The binder covered a patch of helix and loop on an MGMT family protein, where a proline and two leucines formed a nonpolar surface beside exposed backbone and a cluster of acidic side chains. All structures and binding outcomes described here were computed, and none was measured.

Target sequence: MQEHEWSEQVEEVLNRLPEGTWTSYGELAELVGTGPRQVARFLAQGYGVANAFRVLRSNGTVSDGFRWSNPTYPDVHDALRCAGIRLSTNRVADSAQRLDAEELRELLKPDFEAHS

Starting minibinder, 73 residues: DDEEFVRQFMIKRLRNRMKRDIKASSRRGRISAAESRRLRDEVERMSDEDFLSYARRVPSFRDRYSDDLAALA

A model of the two together, with the target as the first chain:
């Protein structure tokens, strides 16, 4: 019930992630007013949520519980690179590309699209 | 288009992060509150080109965001 309200917001913001950006479970949770574990559980369901693979632990690593299956990019890190995310040699995403909750809220605002 | 949207979003993002850094310098006592406000207002009024040029000259900001600034060149 309550998860339907925030899950749509999560789906919408992830669908709008610009190339070369990623976010964390904690930042999404702050955006929508829930806990990081609830966001992680929602995304782990895997039902066609755009860009779910671009939601990482705050330190830039793929969550141990994240399941990835993609015939084009079997290694999720290659999918991340294709999305323009810079990874260190230790496969840690560049924190400069991480969007915080305030920046995520900017993506939900309709005024940029209305003016184009 | 999508490329212009991404560029505008990323420049706005970097501009806001610069303003946060300037405000943090004031809270740490490195500059006065009045100087912080003046600099943040100046950063806000800069054109995108002037802002990117300025950002490349601020060492701590340039070092943290060097790849992002290069992509926006």
């Amino acid at each position: 019930m309550q998860e339907h309200e925030w899950s749509e917001q999560v789906e919408e913001v992830l669908n709008r992630l610009p190339e070369g950006t990623w976010t964390s479970y904690g930042e999404l949770a702050e955006l929508v007013g829930t806990g990081p574990r609830q966001v992680a559980r929602f995304l782990a369901q895997g039902y066609g949520v755009a860009n779910a693979f671009r939601v990482l632990r705050s330190n830039g690593t793929v969550s141990d519980g994240f399941r990835w299956s993609n015939p084009t990019y079997p290694d999720v890190h290659d999918a991340l690179r294709c999305a323009g995310i810079r990874l260190s040699t230790n496969r840690v995403a560049d924190s400069a590309q991480r969007l915080d909750a305030e920046e995520l809220r900017e993506l939900l605002k309709p005024d940029f699209e209305a003016h184009s | 288009d999508d490329e212009e949207f991404v560029r505008q979003f990323m420049i706005k993002r970097l501009r806001n992060r610069m303003k946060r850094d300037i405000k943090a310098s004031s809270r740490r006592g490195r500059i006065s509150a009045a100087e912080s406000r003046r600099l943040r207002d100046e950063v806000e009024r800069m054109s995108d080109e002037d802002f990117l040029s300025y950002a490349r000259r601020v060492p701590s900001f340039r070092d943290r965001y060097s790849d992002d600034l290069a992509a926006l060149a």

In the starting model, helix 1 of the binder laid Val6, Phe9 and Met10 on the surface around target Pro18, while its Lys12, Arg13, Arg17 and Arg20 paired with the acidic cluster. Helix 4 reached target Arg86 and Ala96. Each round made one or more replacements in the baseline, the best design up to that point.

Round 1 tried M10I in helix 1, and predicted binding was much weaker. The methionine had rested on target Thr21, whereas the variant could not be placed reliably on the target. Isoleucine branches close to the backbone, which may have suited this helical site poorly.

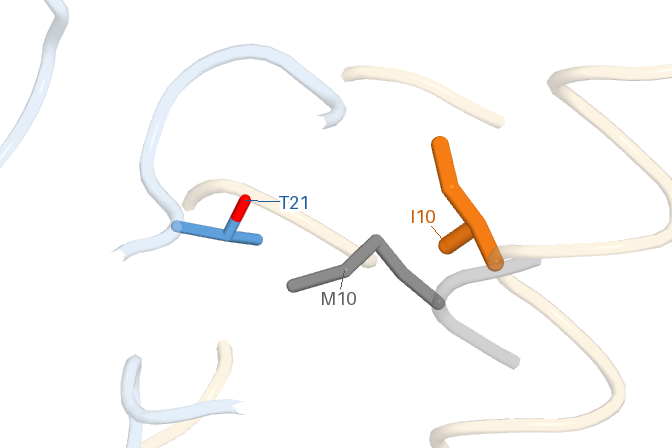
M10I near target Thr21, with the old side chain gray, the new one orange and the target blue. The close-ups each come from a single predicted structure, whose polar contacts are dashed; the description keeps to bonds found in a majority of the models.

Round 2 combined Y65I and D68Y in helix 4 and came out far behind in the prediction. Binder Tyr65 had lain against target Ala96, and binder Asp68 had formed a salt bridge with target Arg86. No dependable pose emerged, and the cost could not be divided between the replacements.

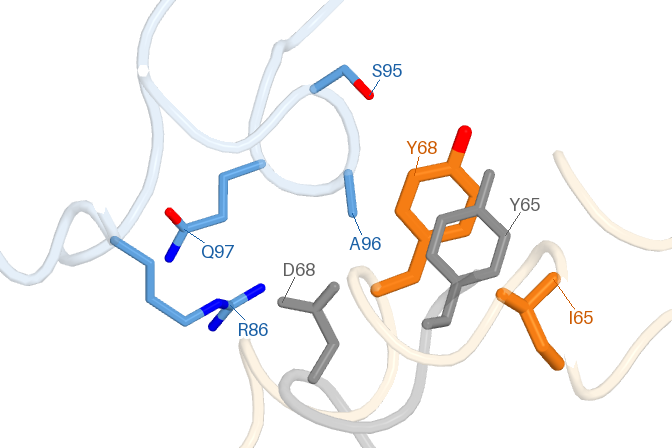
Y65I and D68Y laid onto the earlier pose, with target Arg86 and Ala96.

In round 3, M10Q left predicted binding about unchanged, so the starting design stayed. Glutamine only grazed target Glu19 and Thr21. Its tolerance suggested that methionine's packing on that threonine contributed little, and that isoleucine's problem had been its shape.

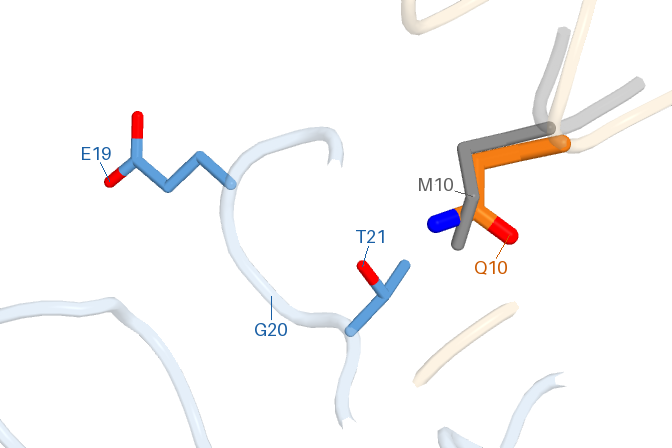
M10Q beside target Glu19, Gly20 and Thr21.

Round 4 paired V6Y in helix 1 with D67F in helix 4, and the design was predicted to bind better. Tyrosine kept valine's contact with target Pro18 and added a hydrogen bond to the backbone of target Arg16. Phenylalanine removed a negative charge near target Asp94 but only brushed target Arg86, which lost its salt bridges to binder positions 67 and 68. Either the new bond or relief of repulsion could have helped. Both replacements entered the baseline.

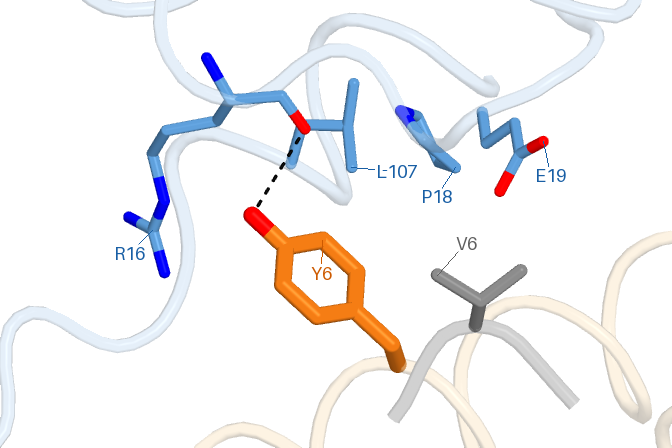
V6Y with target Arg16, Pro18, Glu19 and Leu107.

F5G, in round 5, was expected to reduce affinity. The helix 1 phenylalanine had only skimmed target Glu106 and Leu107, and glycine scarcely met target Phe112. Binder Phe9 gained contact with that ring, but binder Tyr6 lost its hydrogen bond. Flexible glycine may have loosened the start of the helix.

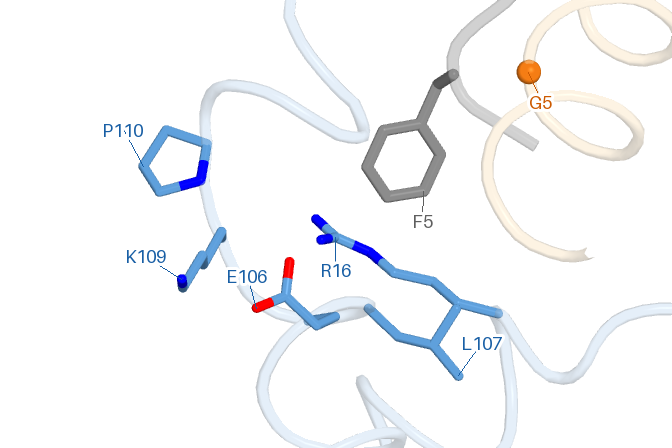
F5G with target Arg16, Glu106 and Leu107.

With R17Q in round 6, predicted binding was greatly reduced. The helix 1 arginine had made a hydrogen bond to the backbone of target Arg98 and a salt bridge to target Glu103. The variant had no well-defined pose, perhaps because shorter, neutral glutamine could not supply that combination.

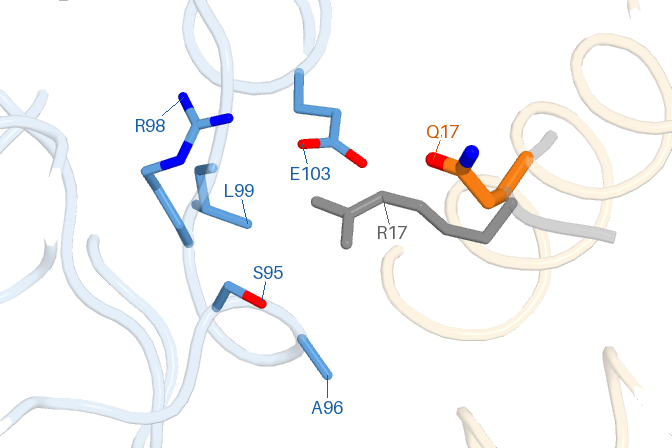
R17Q near target Arg98, Leu99 and Glu103.

Round 7 introduced K12M in helix 1, and the design was predicted to bind far worse. A salt bridge to target Glu106 gave way to packing against that glutamate and target Phe112, which binder Phe9 also reached. Nonpolar contact was apparently a poor substitute for a positive charge here.

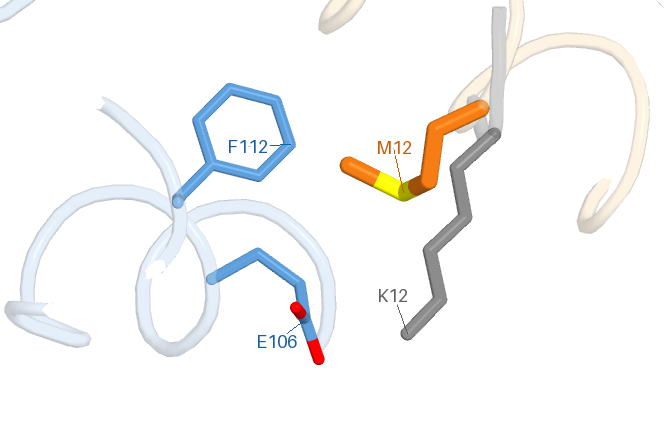
K12M with target Glu106 and Phe112.

Y65D came out far behind in the prediction for round 8. The helix 4 tyrosine had leaned on target Ala96, and with aspartate the binder's placement became uncertain. Together with round 2, this hinted that the ring mattered, either for covering the alanine or for supporting the binder's own fold.

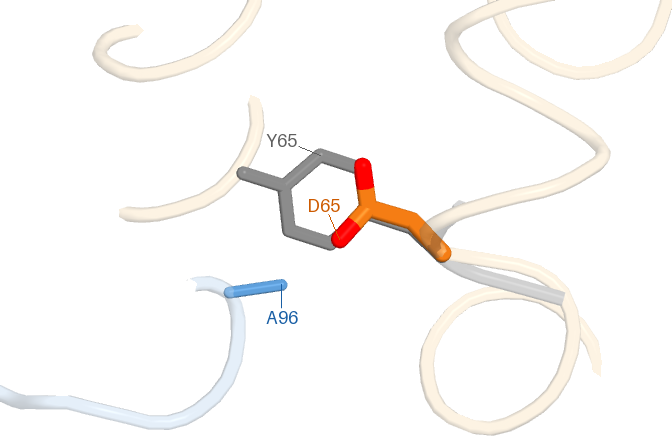
Y65D laid onto the earlier pose, beside target Ala96.

Round 9 made F51L in helix 3, and predicted binding improved. Neither side chain had lasting contact with the target, so direct contacts did not explain the gain. An adjustment in how the binder's helices fitted together was one possibility. The replacement was carried forward.

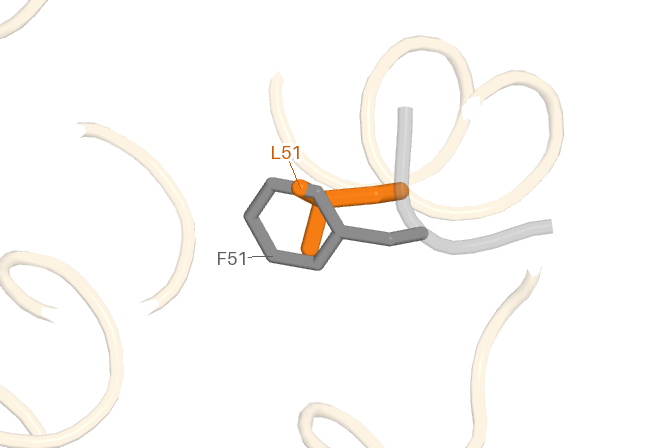
F51L, with no target residue close enough to be drawn.

In round 10, F5M made little difference to predicted binding and was not kept. In the current baseline, the phenylalanine sat against target Arg16 and Leu107, whereas methionine met target Phe112 and His115 in a shifted pose. Gains elsewhere, including binder Tyr6 on target Phe112, may have offset lost packing at target Pro18 and Ala96. Unlike glycine, another sizeable nonpolar residue was tolerated.

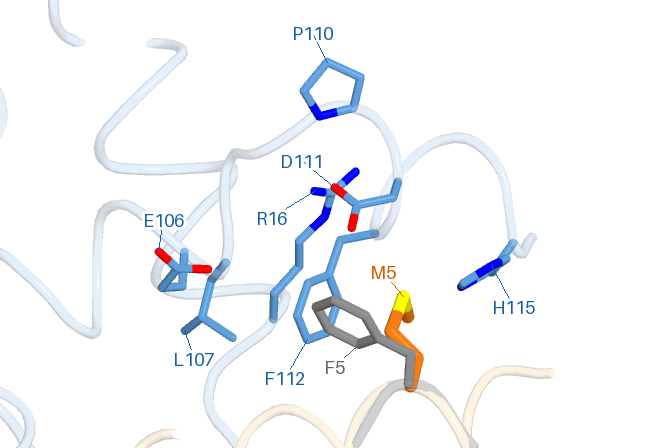
F5M with target Arg16, Leu107, Phe112 and His115.

R17W, tried in round 11, was expected to reduce affinity sharply. It removed the group that had bonded to target Arg98 and Glu103, and the model gave no trustworthy arrangement of the complex. Aromatic bulk seemed unable to stand in for arginine's charged tip.

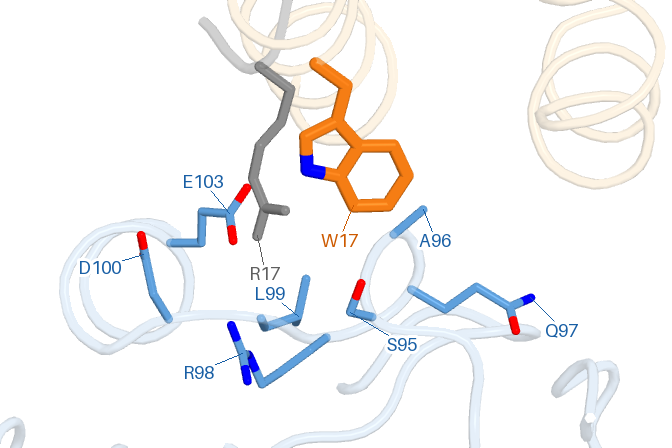
R17W near target Arg98, Asp100 and Glu103.

Round 12 tested R17L, and predicted binding was much weaker. Leucine settled on target Ala96 but made neither of arginine's polar links. Among other changes, binder Arg13 lost its packing on target Glu103, and binder Arg20 its salt bridge to target Asp100. The disturbance thus appeared to spread along the charged face of helix 1.

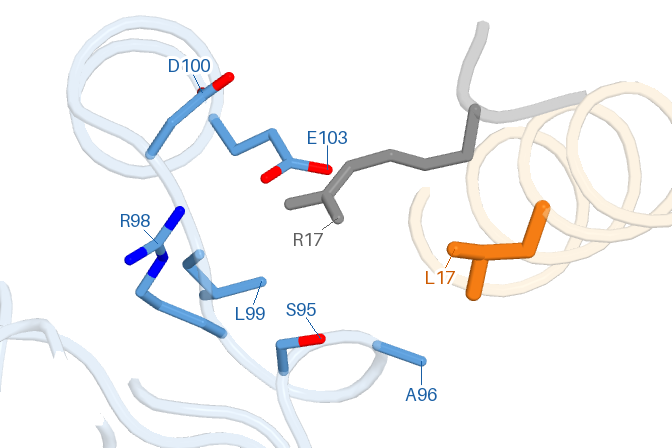
R17L with target Ala96, Arg98, Asp100 and Glu103.

With R20K in round 13, predicted binding stayed about level, and the baseline was retained. Lysine preserved the salt bridges from this helix 1 site to target Asp100 and Glu102, while some packing rearranged elsewhere. A positive charge on a long side chain appeared sufficient.

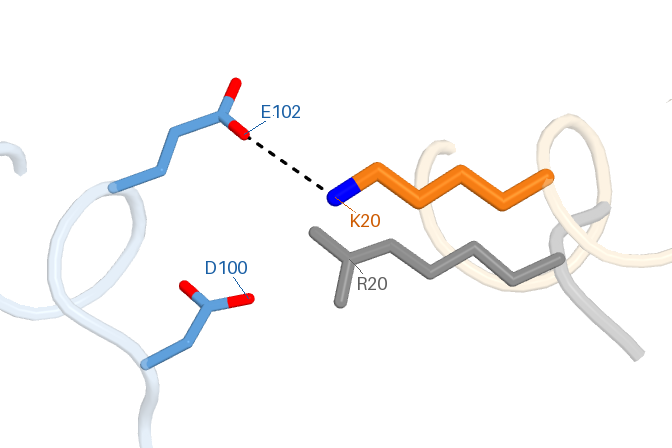
R20K beside target Asp100 and Glu102.

The round 14 variant, Y6N, was predicted to bind worse. Asparagine made no persistent contact, giving up both the packing on target Pro18 and the hydrogen bond to target Arg16. It was probably too short for either. This supported a role for the tyrosine, without settling how much D67F had contributed in round 4.

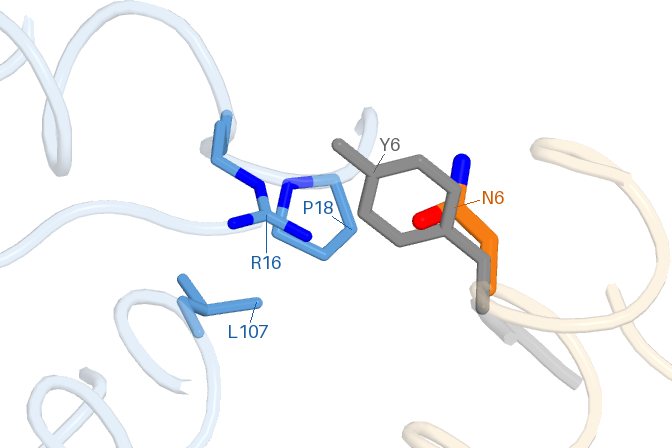
Y6N with target Arg16, Pro18 and Leu107.

Round 15 joined R17L with R20Q and came out far behind in the prediction. The arginines had paired with target Asp100, Glu102 and Glu103, and without them no reliable pose was found. R17L alone had already been very costly, so the effect of R20Q remained unknown.

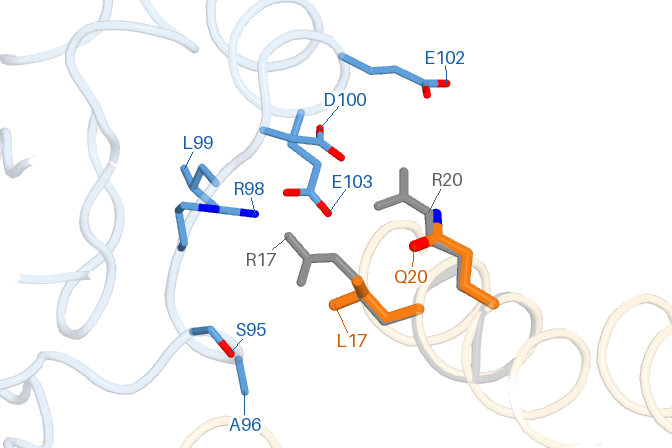
R17L and R20Q laid onto the earlier pose, with target Asp100, Glu102 and Glu103.

In round 16, R17Q with F67M greatly reduced predicted binding. In the baseline, binder Arg17 had held target Arg98 and Glu103, and binder Phe67 had come to lie on target Glu19 and Gly20. The variant's placement was too uncertain to interpret. Given round 6, R17Q could have accounted for the loss by itself.

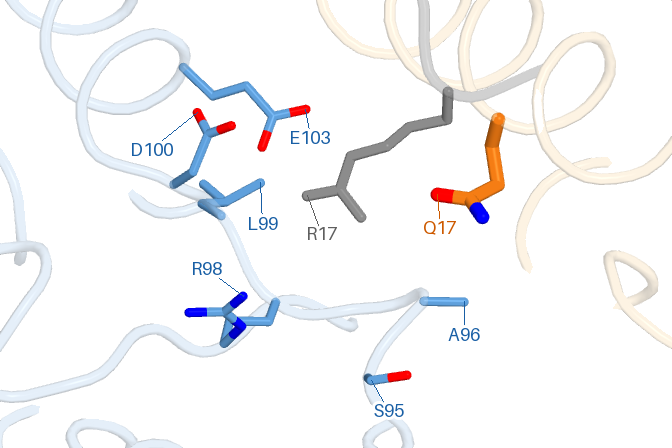
R17Q with target Arg98, Asp100 and Glu103.

Round 17 brought R13H to helix 1, and the design was predicted to bind much worse. Arginine had hydrogen-bonded to the backbone of target Ala96 and Arg98, lain along target Leu99 and formed a salt bridge with target Glu103. Histidine managed only hydrogen bonds to the alanine's backbone and the glutamate. Being shorter and mostly neutral, it probably could not tie the loop and the acidic helix to the binder as well.

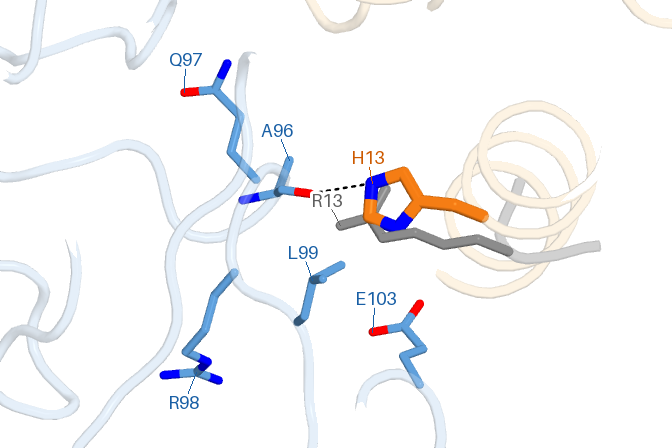
R13H among target Ala96, Arg98, Leu99 and Glu103.

For F67P in round 18, predicted binding was weaker. Proline touched target Arg86 in place of the ring's contacts with target Glu19 and Gly20. Losing that cover may have mattered, as may proline's tendency to distort a helix.

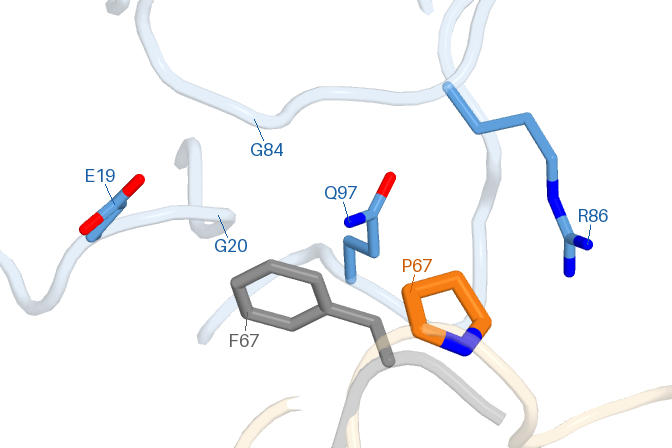
F67P with target Glu19, Gly20 and Arg86.

M10W, in round 19, was expected to enhance affinity and was kept. Methionine had by then been resting on target Pro18, and tryptophan spanned both that proline and target Thr21. Binder Phe67 also reached the threonine, and binder Lys12 added packing on target Glu106. Binder Arg17 lost its links to target Arg98 and Glu103, while binder Arg20 exchanged target Asp100 for Glu103. The broader packing plausibly outweighed the lost bonds. Like methionine and glutamine, tryptophan also lacks isoleucine's branch next to the backbone.

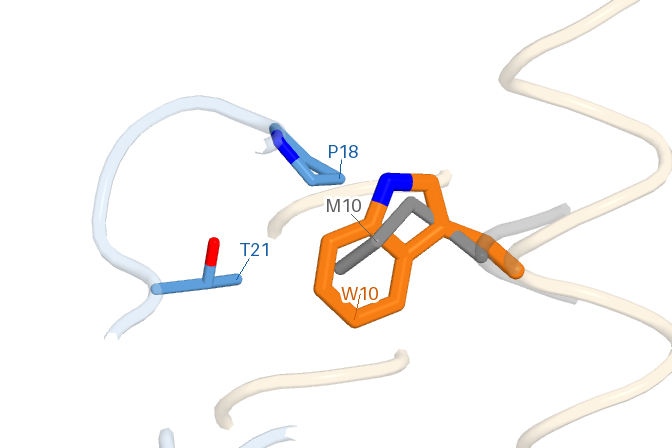
M10W with target Pro18 and Thr21.

The round 19 design was the best overall. It carried V6Y, M10W, F51L and D67F, had a confidently modelled interface, and was predicted to bind far better than the start.

Final sequence: DDEEFYRQFWIKRLRNRMKRDIKASSRRGRISAAESRRLRDEVERMSDEDLLSYARRVPSFRDRYSFDLAALA

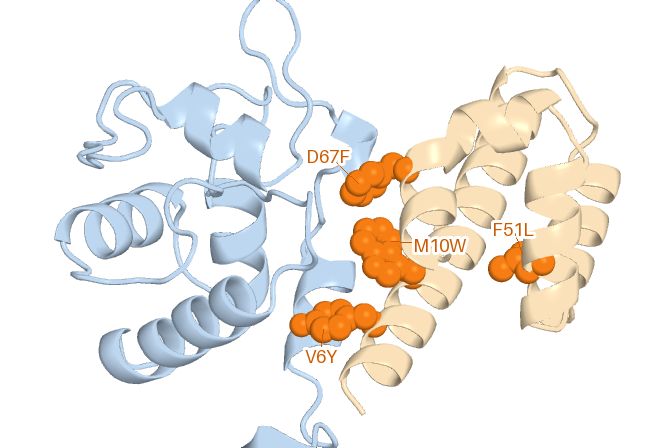
The final complex, with the target pale blue, the binder pale orange and side chains that differ from the start as orange spheres.

Against this target, the predictions favored a helix with an aromatic stretch followed by a basic one. Binder Tyr6, Phe9 and Trp10 covered target Pro18, with the tyrosine also reaching the backbone of target Arg16, although Phe9 was never varied. Binder position 5 accepted phenylalanine or methionine. Outside helix 1, the preferred binder had Phe67 against the target loop around Gly20, Tyr65 retained, and Leu51 away from the interface.

Facing the acidic cluster, the predictions favored binder Lys12 for target Glu106, binder Arg13 for target Glu103 and the nearby loop backbone, and either arginine or lysine at binder position 20. They also favored keeping binder Arg17, though all its replacements were tested before it lost its contacts in the final model. The changes to avoid were neutral residues at binder positions 12, 13 and 17, glycine at 5, a short polar residue at 6, isoleucine at 10, aspartate at 65 and proline at 67.